Engineer: The target is bacterial carbon monoxide dehydrogenase subunit G.

Target sequence: MVLREGNELKIEGTYTFKASREKVWRLLLDPKIIAGCVPGCEELKEIGPDQYEAVTRGGAKGGSMGKVSIKEKRAPEHYVVSGKGLGNSTVTVGDVSIDLEESGEQTVVKYTTDAKVGGLLASLGQKMVGGMAKMMADQFFKKVESFL

Starting binder: MFFIFALVSFLDELDEILEELFSKKNVDKKEIKKFAKKFFKLVDKYGPDKKEFLKILEEGIKEVIEKFGEDFFEKAQDYGKLQIVLEEFKKNN

Folding the sequences together gives this model.
Amino acid sequence: MVLREGNELKIEGTYTFKASREKVWRLLLDPKIIAGCVPGCEELKEIGPDQYEAVTRGGAKGGSMGKVSIKEKRAPEHYVVSGKGLGNSTVTVGDVSIDLEESGEQTVVKYTTDAKVGGLLASLGQKMVGGMAKMMADQFFKKVESFL
Amino acid sequence: MFFIFALVSFLDELDEILEELFSKKNVDKKEIKKFAKKFFKLVDKYGPDKKEFLKILEEGIKEVIEKFGEDFFEKAQDYGKLQIVLEEFKKNN
Repeated sequence: MVLREGNELKIEGTYTFKASREKVWRLLLDPKIIAGCVPGCEELKEIGPDQYEAVTRGGAKGGSMGKVSIKEKRAPEHYVVSGKGLGNSTVTVGDVSIDLEESGEQTVVKYTTDAKVGGLLASLGQKMVGGMAKMMADQFFKKVESFL
Repeated sequence: MFFIFALVSFLDELDEILEELFSKKNVDKKEIKKFAKKFFKLVDKYGPDKKEFLKILEEGIKEVIEKFGEDFFEKAQDYGKLQIVLEEFKKNN
């Protein structure tokens, strides 16, 4: 069997909040809250309506994590995060679809995107990238949850 | 949501560490400690759980080693260096 290098993968997962969908929506769409929750983020600069630049100290790309816009909002159940300015990254990601589903007194948040992986990370495989994505997603959502 | 772009930044920095490490033909004790510190700084900056980060990375290395049959010599040297660095990273926590 010829093994192909796996450089394309779907990054997806869920997180369950013990809160109403409306409350979770307000937290996830509040840039003041989110700025404190993004791993490695020093600052989240609003550069226009629903447009942000995330800044990290001393990292790759001269301190920018990239520019993002929030679009396709259907409150309180769906939005899309679209990124720009990550053109020379080892990993590229497409639009991130975010869906909120209320289940009893809880809200399940589902995220999904497609990604391409290059560099030495491609040789380490899709499970490593997926695992890192899950780890960072859980950290982010857990921190958002702390504002309930 | 925004965490995905932090993931991209994190993975870019991880790749830079790996590229630098793999560019070294040999690593002495001083360089092993230098790279272990780079992993500490990466984890500290982005805040992932250290044990979970290690588990995920070690599983990735294991997959690469299992694939290596025909490329064993070159990749074994690179991933051997990484494993030594990760052992140093692990014990200084």

Analyst: Every structure and effect on binding here comes from computation, not experiment.

Engineer: What verdict would you give F10Y+E16L+Y79H?

Analyst: Unfavourable; predicted binding goes down. In the binder's first helix, Y10 trades target M132 for M135, and L16 only grazes the target. In the fourth helix, H79 loses the tyrosine's hydrogen bond to target S123 and its packing against L124. Lost packing may matter, but no single change can be blamed.

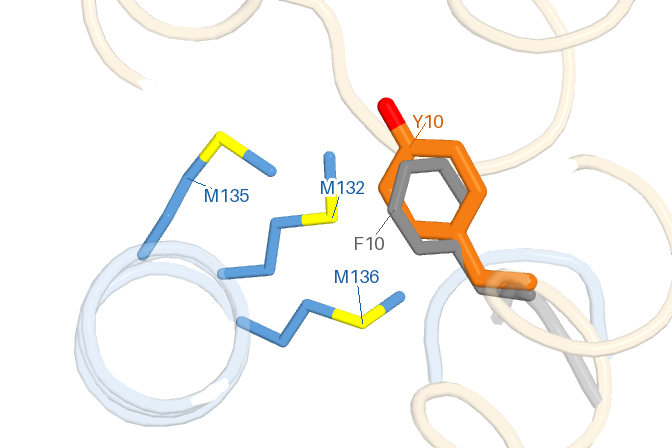
Binder F10Y beside target M132, M135 and M136, with the old side chain gray, the new one orange and target residues blue. Only one of the repeated predictions is pictured each time, with dashes for its possible hydrogen bonds; only those that persist from model to model count as bonds in the text.

Engineer: What happens with I4Y+L11K?

Analyst: Predicted binding gets much weaker. Binder Y4 keeps the isoleucine's partners. Binder L11 sits against target V91, L121 and M132; lysine loses the last two, though it hydrogen-bonds to T90. A charge in this greasy patch is a plausible cost, but the bulkier tyrosine could contribute.

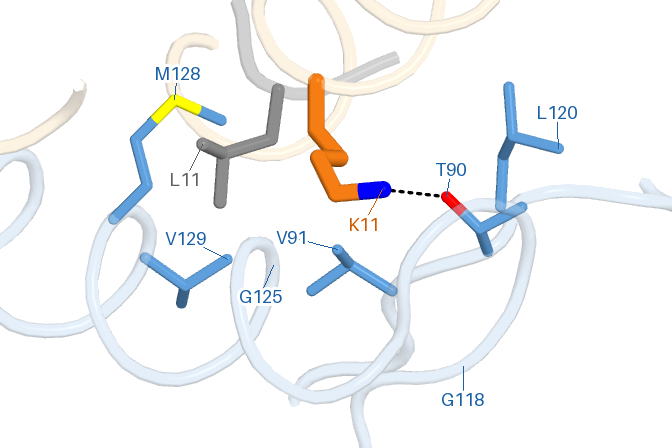
Binder L11K with target T90, V91, G125, V129 and nearby residues.

Engineer: Weaker or stronger with E13D+I56K?

Analyst: Weaker, in the prediction. Binder position 13 hardly engages the target either way. In the third helix, I56 lies across target M128, G131, M132 and M135, while lysine keeps only G131 and M132. This methionine-rich surface probably prefers a nonpolar partner.

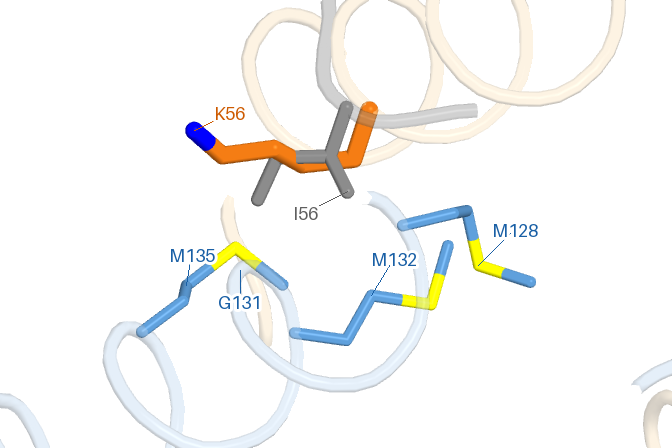
Binder I56K with target M128, G131, M132 and M135.

Engineer: Which binds more tightly, M1F+E13Y or the current lead?

Analyst: The current lead, still the starting design, is predicted to. At the binder's tip, F1 keeps target Y79 and V81, drops I98 and adds L28, I34 and I70. Binder Y13 finds no stable partner. Binder F2 loses target I70, so the new ring may compete with its neighbour.

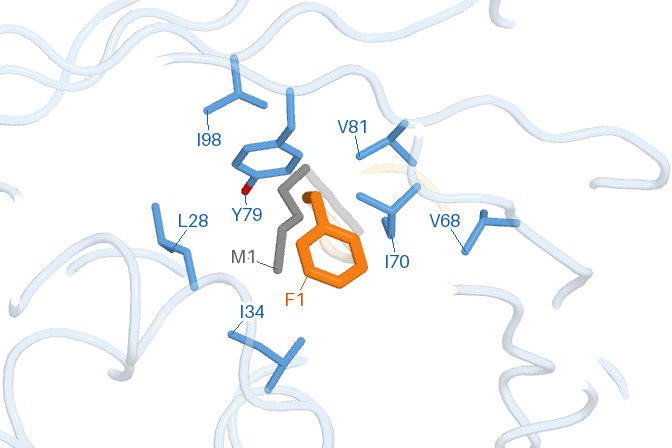
Binder M1F among target L28, I34, I70, Y79, V81 and I98.

Engineer: Would D15E tighten or loosen the grip?

Analyst: Neither, by the prediction, so it is not kept. The longer first-helix side chain retains target T90 and L121, adds packing on G119 and L120, and hydrogen-bonds to the backbone of L121 as well as L120. Binder Y79 loses its bond to target S123, perhaps offsetting that.

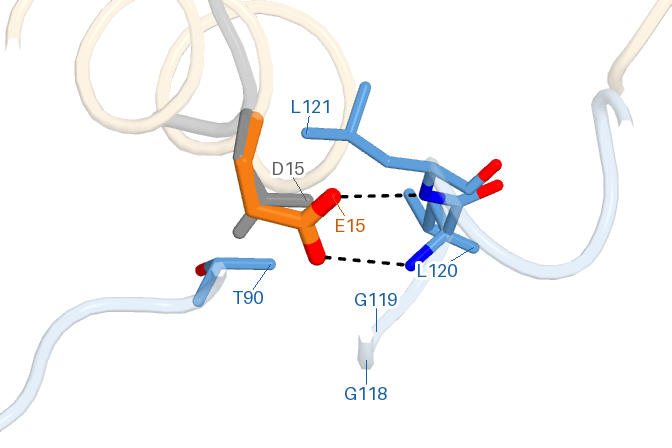
Binder D15E beside target T90 and G118 through L121.

Engineer: Where does A6G+E19K stand relative to the current lead?

Analyst: Level in predicted binding, so the lead stays. Removing the methyl at binder position 6 leaves only glancing contact with target P39 and M65. Binder position 19 rests on target L120 with either charge, suggesting that its carbon chain provides the contact.

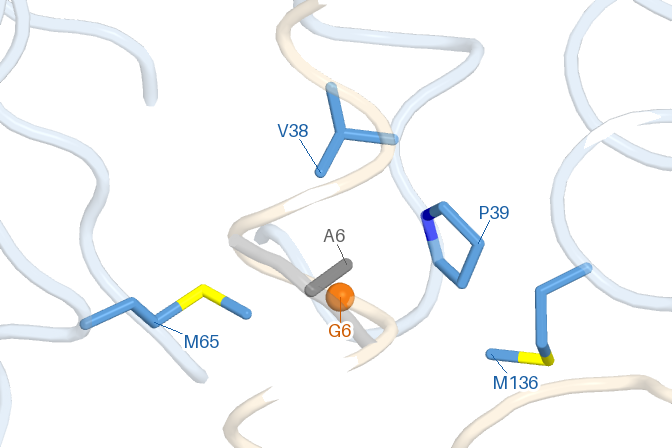
Binder A6G near target V38, P39, M65 and M136.

Engineer: What is your verdict on M1S+D15E?

Analyst: Favourable; predicted binding rises, and this becomes the current lead. Binder S1 touches target F140 in place of the methionine's Y79, V81 and I98, while E15 again makes both backbone hydrogen bonds. Since D15E alone is neutral, serine looks responsible, at least alongside E15. A smaller tip may seat more easily.

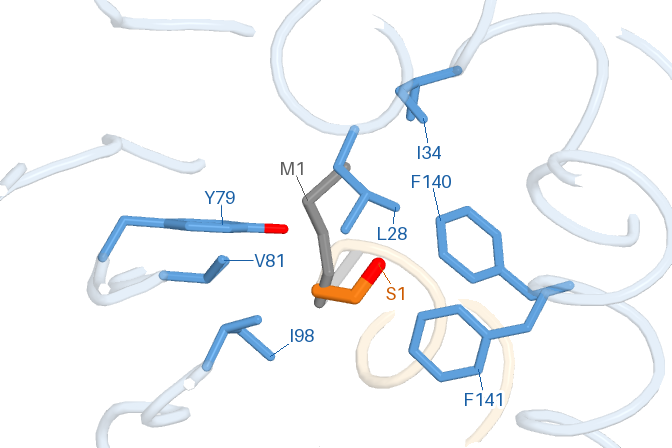
Binder M1S with target Y79, V81, I98, F140 and nearby residues.

Engineer: What happens if we go with F5L+V64A+K75A?

Analyst: Predicted binding improves, and all three carry forward. Binder L5 keeps target V68 but swaps V81 and G83 for A54, M65 and G66. Nearby, binder V8 gains target L86, and D12 gains a hydrogen bond to the backbone of N88. Binder A64 still touches target L124, and position 75 has no lasting contact. Leucine may seat the first helix better, though its effect is not isolated.

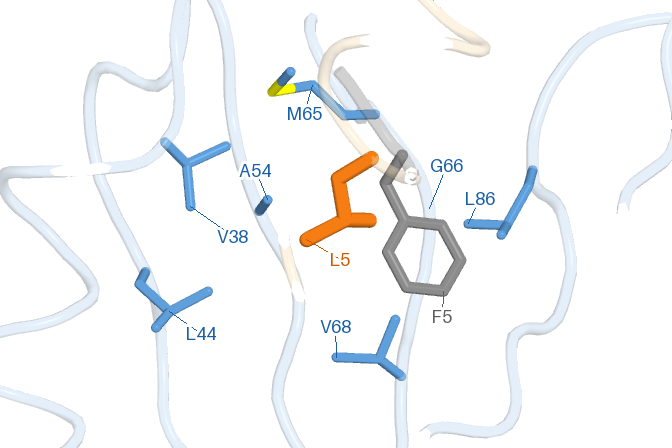
Binder F5L with target A54, M65, G66, V68 and nearby residues.

Engineer: Is the binder weaker or stronger with L57M?

Analyst: Weaker, as modelled. The third-helix leucine only brushes target L124, M128 and M132, whereas methionine settles against M132. That added contact does not explain the decline.

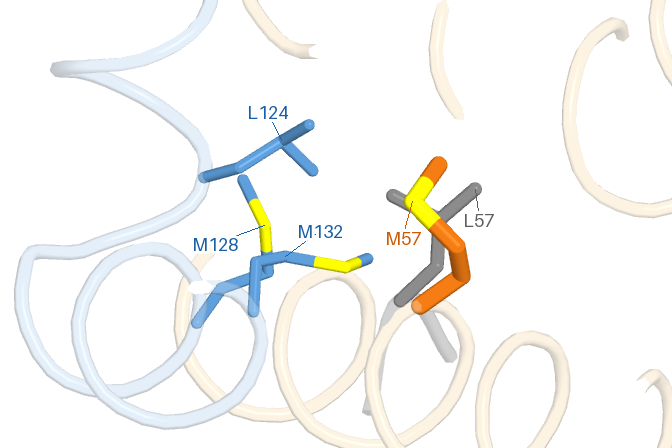
Binder L57M near target L124, M128 and M132.

Engineer: Compare S1M with the current lead: which holds tighter?

Analyst: The current lead, by prediction. In this background both residues touch target I98, F140 and F141, but with methionine, binder F2 loses target F140 and binder L5 loses target A54. Bulk at the tip seems to disturb its neighbours, consistent with the phenylalanine variant.

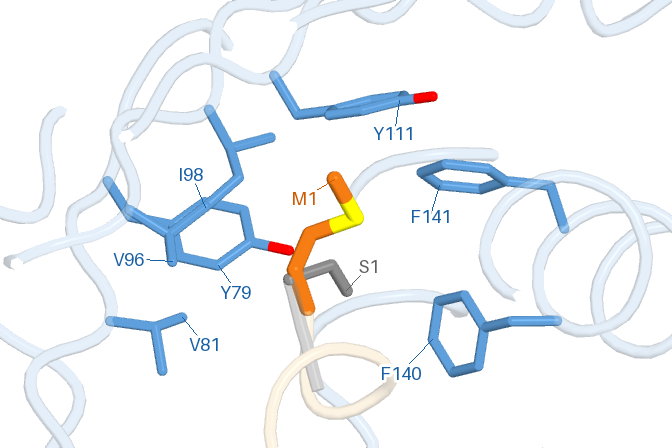
Binder S1M with target I98, F140, F141 and nearby residues.

Engineer: Does F72D tighten or loosen the grip?

Analyst: It is predicted to tighten it, and joins the current lead. This binder loop position has no stable target contact before or after, and binder Y79 loses its hydrogen bond to target S123. The contacts leave the gain unexplained.

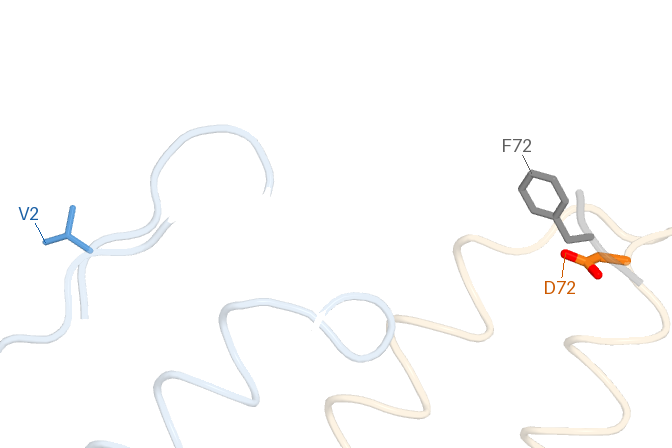
Binder F72D with target V2.

Engineer: Where would you place L11R+E15G?

Analyst: Far behind the current lead in predicted binding. Binder R11 keeps target V91 and L121 but loses M132, again putting charge in a nonpolar patch. Binder G15 gives up the glutamate's packing and both hydrogen bonds to the target backbone. Either could be costly.

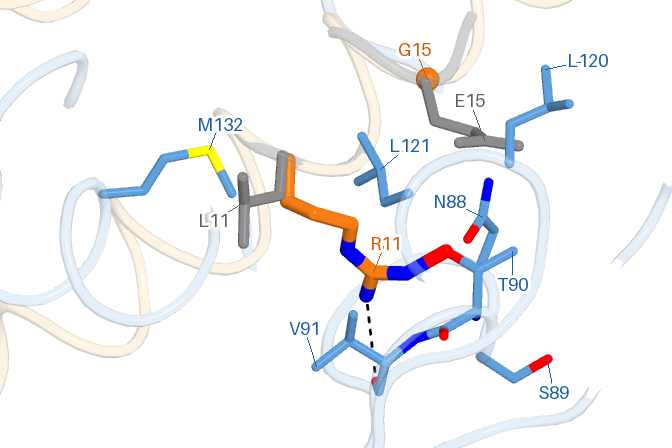
Binder L11R+E15G with target T90, V91, L120, L121, M132 and nearby residues.

Engineer: How would you judge E52K?

Analyst: Neutral; predicted binding is flat, and the lead stays. Both side chains lie against target M135 from the binder's third helix. Lysine forms no salt bridge with nearby target D138, so charge seems unimportant here.

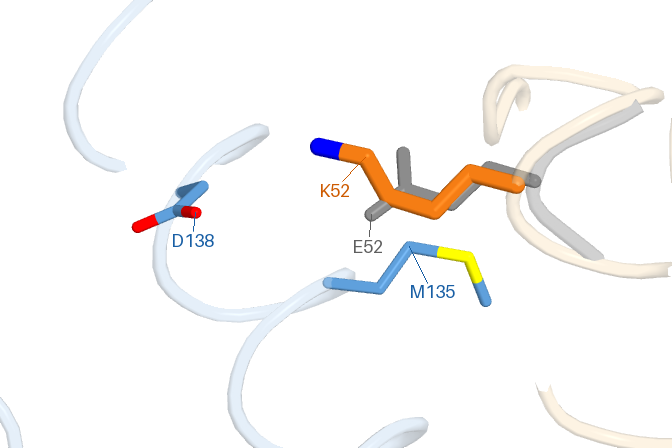
Binder E52K near target M135 and D138.

Engineer: What does G60M do to binding?

Analyst: It weakens it in the model. Methionine on the third helix packs against target L124 and M128, which glycine barely reaches. However, binder L14 loses target L121, binder E15 loses its bond to that residue's backbone, and binder E52 comes close to the like-charged target D138. The added bulk may push the surfaces out of register.

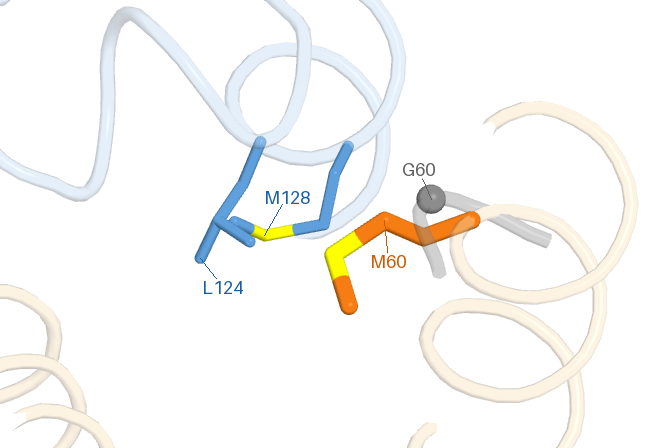
Binder G60M beside target L124 and M128.

Engineer: Weaker or stronger with L5Q+P48F+L57Y?

Analyst: Much weaker, according to the prediction. Binder Q5 retains only target V68 of the leucine's four partners. Binder loop residue F48 adds target Q139 to the proline's M135 and M136, and binder Y57 presses on target L124 and M128. A polar amide in a nonpolar pocket is one suspect, but L57M also costs predicted binding, and the three changes cannot be separated.

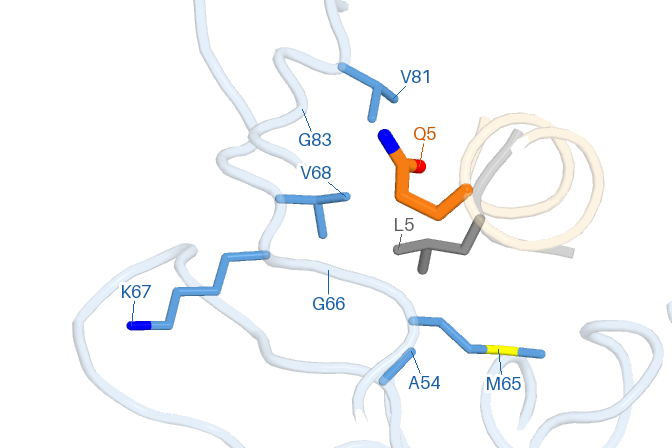
Binder L5Q with target A54, M65, G66, V68 and nearby residues.

Engineer: Which design comes out best overall?

Analyst: The one carrying M1S+F5L+D15E+V64A+F72D+K75A. Its predicted binding is far better than the start's, and its interface is modelled with confidence.

Final binder: SFFILALVSFLDELEEILEELFSKKNVDKKEIKKFAKKFFKLVDKYGPDKKEFLKILEEGIKEAIEKFGEDDFEAAQDYGKLQIVLEEFKKNN

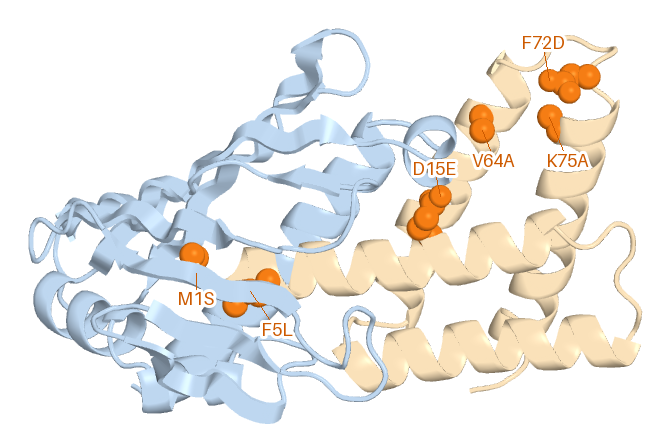
The final complex, with the target pale blue, the binder pale orange and side chains that differ from the start as orange spheres.

Engineer: What does this target want from a binder?

Analyst: The predictions favor a largely nonpolar first helix. Binder F2 sits among target I34, L44, Y52 and V68, and F3 against Y111 and F140, with I4, L7 and V8 extending the surface. The best design has a small residue at binder position 1 and leucines at 5 and 11. Binder D12 and E15 hydrogen-bond to the target backbone, though aspartate also serves at 15. Binder F10, F53 and I56 cover the target's methionines around M132 and M135.

The predictions argue against bulk at binder positions 1 and 60 and against replacing L57 with methionine. Less certainly, since the changes come in combinations, they disfavor positive charge at 11 or 56, glutamine at 5 and glycine at 15. Binder positions 19 and 52 appear to accept either charge, and aspartate is favored over phenylalanine at 72 for reasons the contacts do not reveal.